Mutating a nanobody against an archaeal protein

The target is a C2H2-type domain-containing protein from Pyrodictiaceae, possibly just one domain of it: MNQHRPFSNMLPRIVELVARAAAGLKYDVKEYVASESIAAILTSLIDELTKTIVEEDEGVIRCGLCGRGPFTRKGLYLHLKRVHARQIEELVLSELEHRVWVMKNKLNS

The starting nanobody, numbered sequentially like the target: QVQLQESGGGLVQAGGSLRLSCAVSGIEVSNIRFYWYRQAPGKQRELVAIIEIDGDQAYADSAKGRFTISRDNTKNTVYLQMDNLKPEDTAVYYCNALYRLRHYWGQGTQVTVSS

This is the structural model for those sequences.
Amino acid sequence: MNQHRPFSNMLPRIVELVARAAAGLKYDVKEYVASESIAAILTSLIDELTKTIVEEDEGVIRCGLCGRGPFTRKGLYLHLKRVHARQIEELVLSELEHRVWVMKNKLNS
Amino acid sequence: QVQLQESGGGLVQAGGSLRLSCAVSGIEVSNIRFYWYRQAPGKQRELVAIIEIDGDQAYADSAKGRFTISRDNTKNTVYLQMDNLKPEDTAVYYCNALYRLRHYWGQGTQVTVSS
């Protein structure tokens, strides 16, 4: 029904950034967005998502979305992109919308 | 099993107050972000209020100064206090919890504000 979603053109690139961040690989948000304020929002969002997406215990890495593991860093990267790309897209979209809404409405609260 | 159940809706005259409750089971409300949404007939669901994990709150412009979201960790319940109600507040109200990157919904409770 409602197919209009802000940021939908950015989702494939944001999924790549999330997968890289989760796996501890280098990434640069500014390669994908020009705005400093948007880049700051995405950096903060990616940092928070990876805290849940990556489960690390005594050097053993598991996927926080499904519990599978252990993974190498490259294995987790591929796993997230192949198994969880849709889920990550939905998480990123909902969190971006949440942060935009909060910024718009939380001022002077 | 995570379950949310709203209660406290009903019929109220304009200018009146209602307190909605969202009883939560399966998780502790203290570490969860919660939302209140509402949906009027023929309209899209809209976000009304948020309470963050740390207790920070945010409100839609239509709700500011009149509605207050809160939680009671002892009763494992989230509330929406609605004061100075207006006919345009008539809607089904839903609570929503964000837990482990998933959204859980209640069934909704009807609020009807008559003039």

All structures and outcomes here are computed predictions, not laboratory measurements.

1. Problem: True or false: Ala58Trp with Tyr59Arg, in the binder's CDR2, strengthens predicted binding. Solution: False; it gets far weaker. Both original residues lie lightly against the target's Trp101, and the mutant has no reliable placement. Tryptophan's bulk or the added charge could be responsible. The starting sequence remains the working design, the best so far.

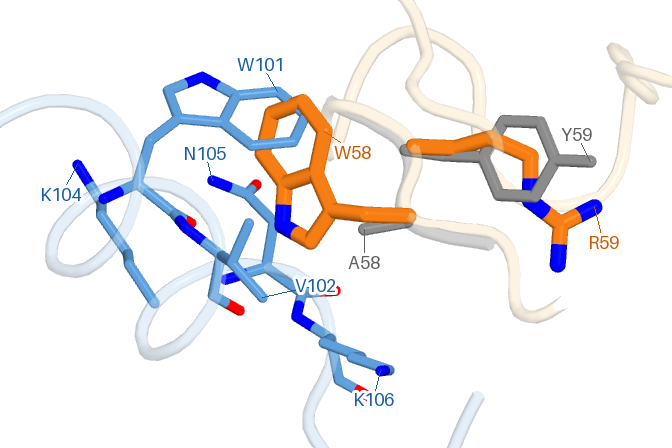
Ala58Trp and Tyr59Arg laid onto the earlier pose near target Trp101, Val102 and Asn105, with old side chains gray, new ones orange and target residues blue. Here and below, any dashes link polar atoms that lie close in one sampled model; the text follows the consensus of the predictions, so the two can differ.

2. Problem: Is Ile53Gly in CDR2 an upgrade over the working design? Solution: Yes, it is a predicted upgrade, and it is kept. Neither side chain holds a target contact, but binder Ala58, Ala60 and Lys64 now pack against target Val102, Trp101 and Ser109, respectively. Glycine's flexibility may let this stretch settle closer.

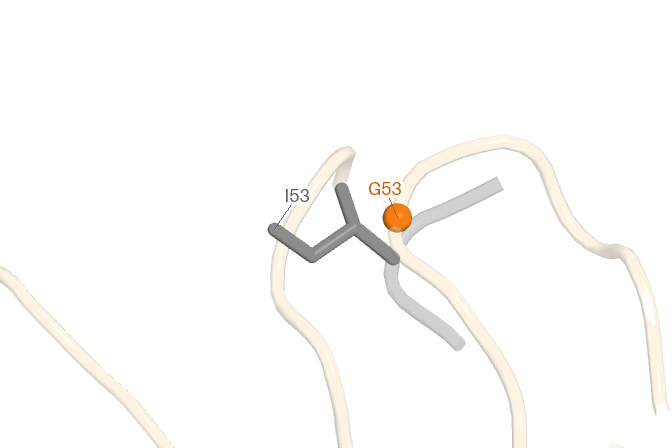
Ile53Gly, with no target residue close enough to draw.

3. Problem: Does Tyr59Ala reduce binding? Solution: No, predicted binding holds. Alanine grazes the target's Trp101 and Asn105 just as tyrosine does, while packing on Trp101 shifts from binder Ala60 to Ala58. The ring appears to contribute little. The working design is unchanged.

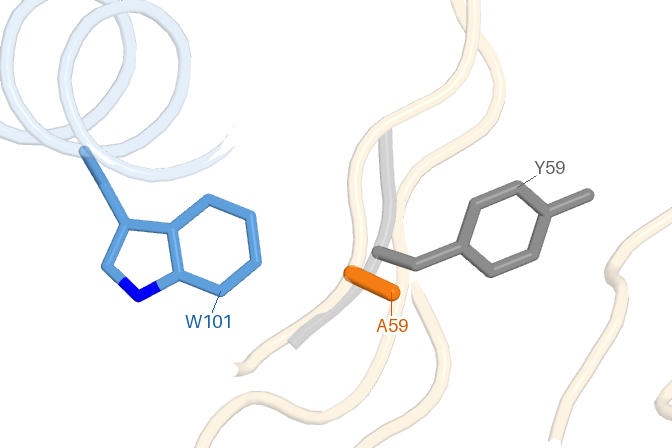
Tyr59Ala beside target Trp101.

4. Problem: Tighter or looser binding after Ile50Asp and Tyr59His in CDR2? Solution: Looser, in the prediction, so both are dropped. Ile50 packs on the target's His98 and Trp101. Aspartate adds a hydrogen bond to His98 but loses Trp101, and binder Tyr35 and Glu52 lose their own bonds to His98. His59 stays peripheral. A charge probably suits this ring-lined patch poorly, though Ile50Asp is not tested alone.

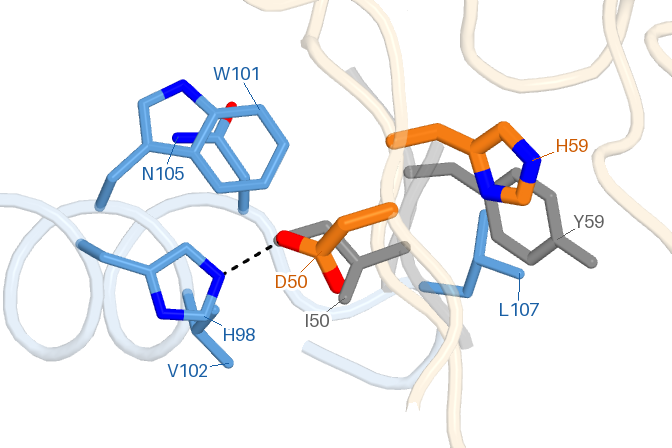
Ile50Asp and Tyr59His near target His98, Trp101 and Asn105.

5. Problem: Characterise the binding outcome of Tyr35Phe in CDR1. Solution: Predicted binding is impaired, and tyrosine stays. Phenylalanine still packs on the target's His98 but lacks the hydroxyl that bonds to it. Binder Tyr37 gains a bond there, yet Arg33 and Ile50 lose hold of His98, and Arg33 nears the like-charged target Arg99. This wider rearrangement may explain the cost.

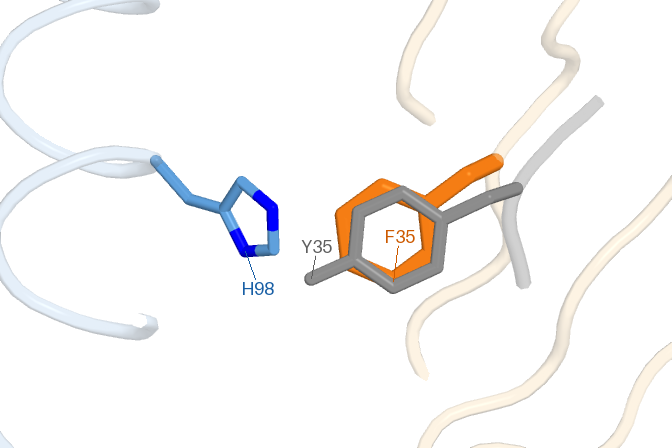
Tyr35Phe beside target His98.

6. Problem: True or false: Arg33His in CDR1 strengthens binding. Solution: False; predicted binding gets much weaker, and arginine stays. Arg33 forms a salt bridge with the target's Glu95 and both bonds to and packs on His98. Shorter, mostly neutral histidine only brushes target Arg99. Binder Tyr35, Ile50 and Glu52 also lose contacts with His98, suggesting that arginine anchors the whole cluster.

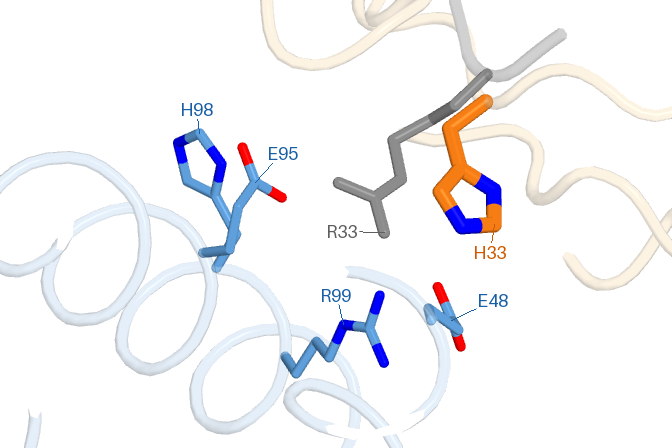
Arg33His near target Glu95, His98 and Arg99.

7. Problem: Is the combination of Tyr35Asp, Asp56Leu, Gln57Ile and Leu101Pro an upgrade? Solution: No, it is a steep predicted downgrade, and is discarded. The mutant finds no dependable pose. It replaces the ring on target His98, the salt bridge from binder Asp56 to target Lys106, and the CDR3 leucine lying on target Leu49, Thr52 and Leu91. Their separate costs cannot be told apart.

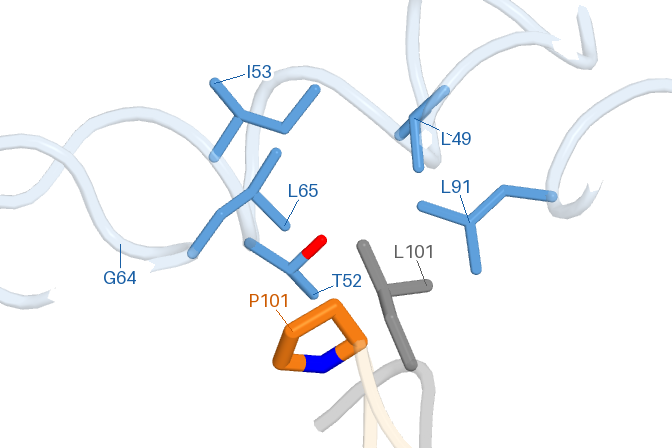
Leu101Pro near target Leu49, Thr52, Leu65 and Leu91.

8. Problem: Does Tyr35Ile reduce binding? Solution: Yes, it is predicted to, so tyrosine stays. Isoleucine cannot supply the hydrogen bond and scarcely reaches the target's His98. As with phenylalanine, binder Arg33 and Ile50 lose contact with His98 and Arg33 approaches target Arg99, again pointing to a disturbed cluster.

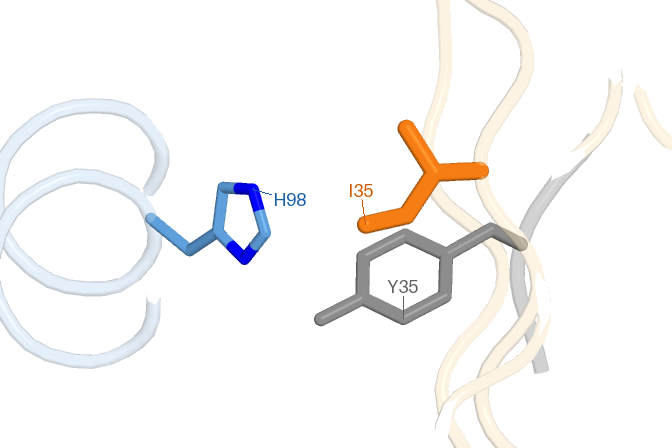
Tyr35Ile beside target His98.

9. Problem: Tighter or looser after Gln57Leu in CDR2 and Leu98Phe in CDR3? Solution: Tighter, as modelled, and both enter the working design. Binder Leu98 only skims the target's Glu95, whereas the larger phenylalanine packs on both Glu95 and Leu91. Position 57 gives up a faint touch on target Lys106. The ring is the likelier contributor, but neither mutation is isolated.

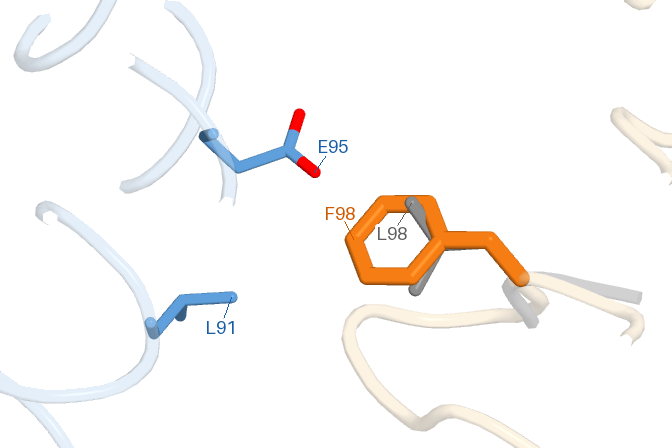
Leu98Phe against target Leu91 and Glu95.

10. Problem: Characterise the outcome of Tyr35Glu with Leu101Val. Solution: Predicted binding is badly impaired, and neither is kept. Glutamate retains a hydrogen bond to the target's His98 without tyrosine's packing. The shorter valine keeps target Thr52 and Leu91 but exchanges Leu49 for Leu65. Lost packing at either site, or the new charge, could account for the drop.

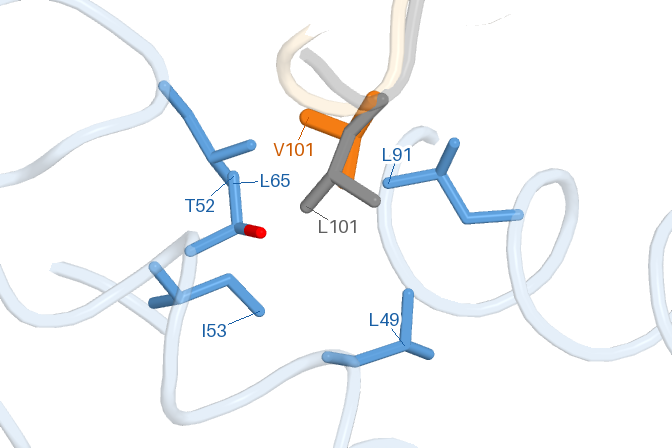
Leu101Val near target Leu49, Thr52, Leu65 and Leu91.

11. Problem: True or false: Ala58Leu, Leu101Thr, Arg102Phe and His103Met together strengthen binding. Solution: False; predicted binding is far weaker, and all are rejected. Leu58 keeps the target's Val102 but loses Trp101. In CDR3, Thr101 trades target Leu49 and Thr52 for Leu65, Phe102 cannot make arginine's hydrogen bond to the Leu65 backbone, and Met103 loses a marginal contact. Both ends of the interface seem to suffer.

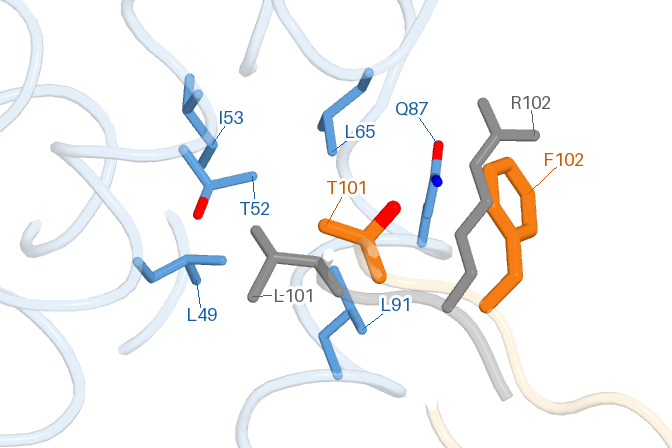
Leu101Thr and Arg102Phe near target Leu49, Leu65, Gln87 and Leu91.

12. Problem: Do Arg33Asn, Ala58Pro, Phe98Arg and Arg100Phe upgrade the working design? Solution: No, they are a large predicted downgrade, and are set aside. No convincing pose emerges. The binder gives up its salt bridges from Arg33 to target Glu95 and from Arg100 to target Glu55, along with the ring on target Leu91. Proline may also strain the backbone. No single cause is established.

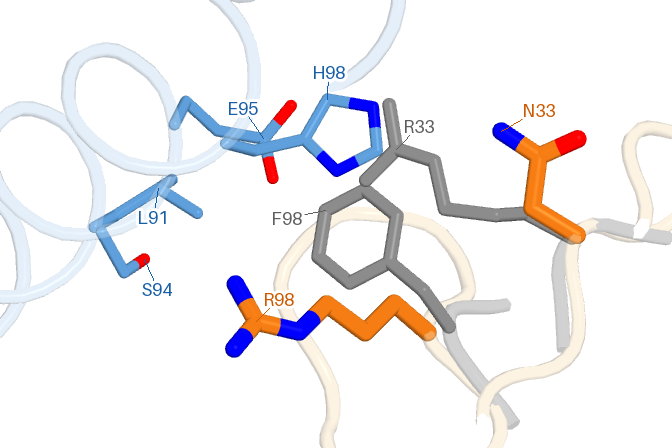
Phe98Arg and Arg33Asn laid onto the earlier pose near target Leu91, Glu95 and His98.

13. Problem: Do Arg33Asn, Glu52Leu, Asp56Asn and Ala58Val reduce binding? Solution: Yes, sharply in the prediction, so the working design stands. The first three remove, in order, the salt bridge to target Glu95, a hydrogen bond to His98 and the salt bridge to Lys106. Val58 extends alanine's packing on target Trp101 and Val102 to Asn105 and Lys106, apparently too little to compensate.

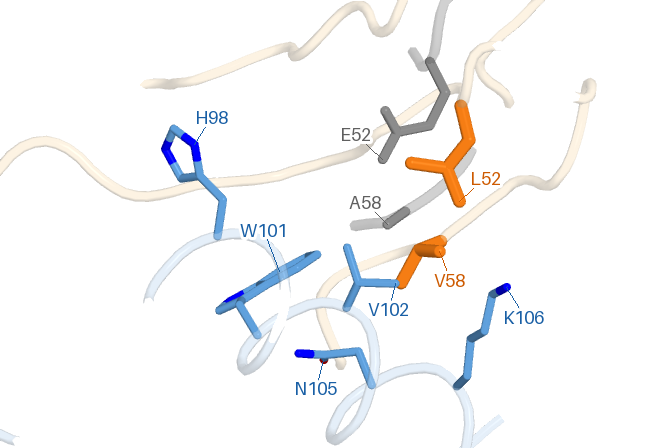
Ala58Val and Glu52Leu near target His98, Trp101, Val102 and Lys106.

14. Problem: Tighter or looser after Tyr35Leu? Solution: Neither, really, as computed, and tyrosine is retained. Leucine loses the hydrogen bond and hardly meets the target's His98. Binder Arg100 gains packing on target Thr52, while Phe98 loses target Glu95. Tyrosine's bond therefore looks dispensable in this case, perhaps because binder Arg33 and Ile50 keep their grip.

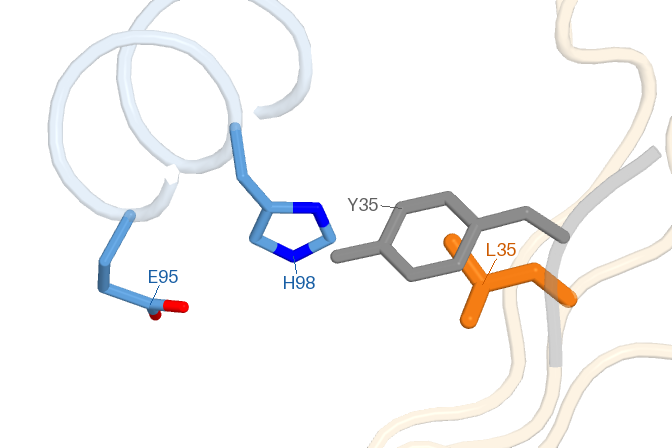
Tyr35Leu near target Glu95 and His98.

15. Problem: Characterise the outcome of Arg33Ile, Leu57Asn, Tyr59Phe and Phe98Thr. Solution: Predicted binding is severely impaired, and none is kept. The mutant cannot be placed with confidence. Isoleucine cannot pair with the target's Glu95, and threonine offers much less surface than the ring lying on Leu91 and Glu95. These are plausible causes, since every design replacing binder Arg33 fares very poorly.

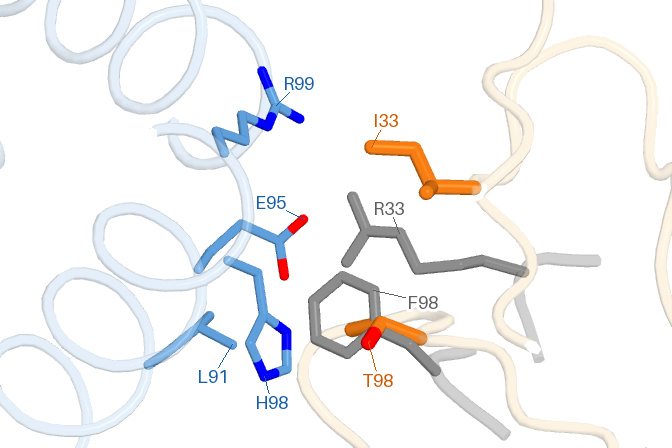
Phe98Thr and Arg33Ile near target Leu91, Glu95 and His98.

16. Problem: True or false: Tyr35Phe strengthens binding now that the binder carries Leu57 and Phe98. Solution: False; predicted binding again weakens, and tyrosine stays. This time phenylalanine has no lasting target contact, and binder Ala60 slips off target Trp101. The contacts do not fully explain why leucine is tolerated here and phenylalanine is not.

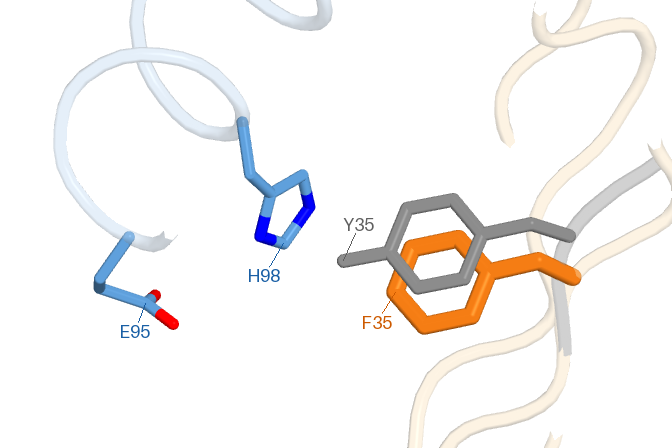
Tyr35Phe near target Glu95 and His98.

17. Problem: Is the set Ile32Val, Asp56Val, Ala58Val and Tyr59Phe an upgrade? Solution: Yes, it is a predicted upgrade, and all four are carried forward. Val58 packs on the target's Trp101 and Val102 and adds Lys106, whose salt bridge to binder position 56 disappears. Phe59 exchanges packing on target Leu107 for light contact with Trp101 and Asn105, and CDR1 position 32 still makes no steady contact. Valine's extra nonpolar surface at 58 may help, but the credit belongs to the set.

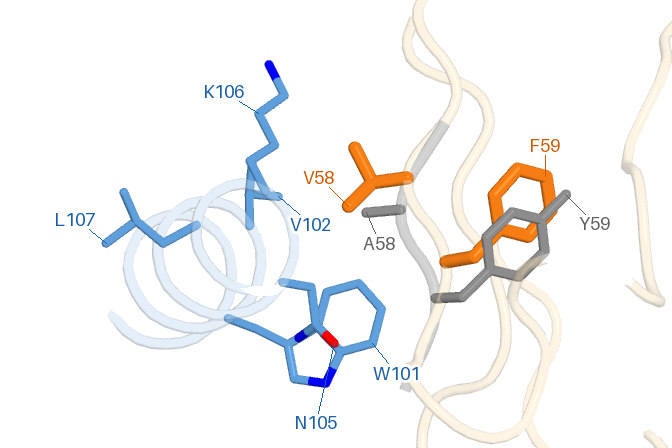
Ala58Val and Tyr59Phe near target Trp101, Val102, Lys106 and Leu107.

18. Problem: Does Asn31Gly in CDR1 reduce binding? Solution: No, predicted binding holds. Neither residue engages the target steadily, so there is probably little to lose. The working design keeps asparagine.

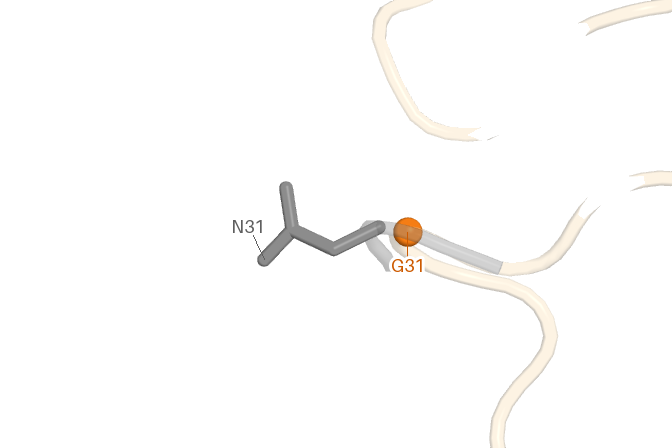
Asn31Gly, with no target residue near enough to show.

The best overall is design 17, carrying Ile32Val, Ile53Gly, Asp56Val, Gln57Leu, Ala58Val, Tyr59Phe and Leu98Phe. It is predicted to bind far better than the start, with moderate confidence in its interface.

Its sequence is: QVQLQESGGGLVQAGGSLRLSCAVSGIEVSNVRFYWYRQAPGKQRELVAIIEGDGVLVFADSAKGRFTISRDNTKNTVYLQMDNLKPEDTAVYYCNAFYRLRHYWGQGTQVTVSS

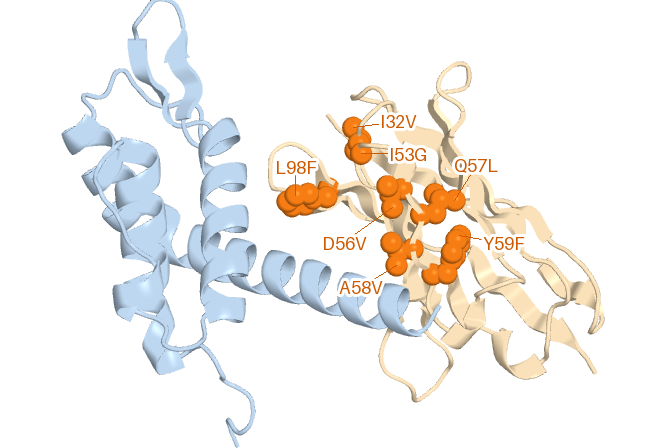
The final complex, with the target pale blue, the binder pale orange and side chains that differ from the start as orange spheres.

The predictions favor a binder that grips the target helix bearing Glu95, His98 and Trp101. At its centre they favor a long, positive arginine at binder position 33 to pair with Glu95, with Tyr35, nonpolar Ile50 and hydrogen-bonding Glu52 gathered around target His98. Binder Leu47, Ile50, Val58 and Ala60 give target Trp101 nonpolar cover, Lys64 bonds to the target's Asn105 backbone, and glycine at 53 appears to help the fit.

In CDR3, the favored design has an aromatic ring at 98 on target Leu91 and Glu95, and a leucine at 101 reaching target Leu49, Thr52, Ile53, Leu65 and Leu91. Binder Arg100 pairs with target Glu55, and Arg102 bonds to the target's Leu65 backbone. Binder positions 31 and 59 look tolerant, and the salt bridge from 56 seems expendable.

The predictions argue against replacing binder Arg33 and against phenylalanine or isoleucine at 35. On the weaker evidence of combined mutations, they also discourage acidic residues at 35 or 50, anything larger than valine at 58, and smaller side chains at 101.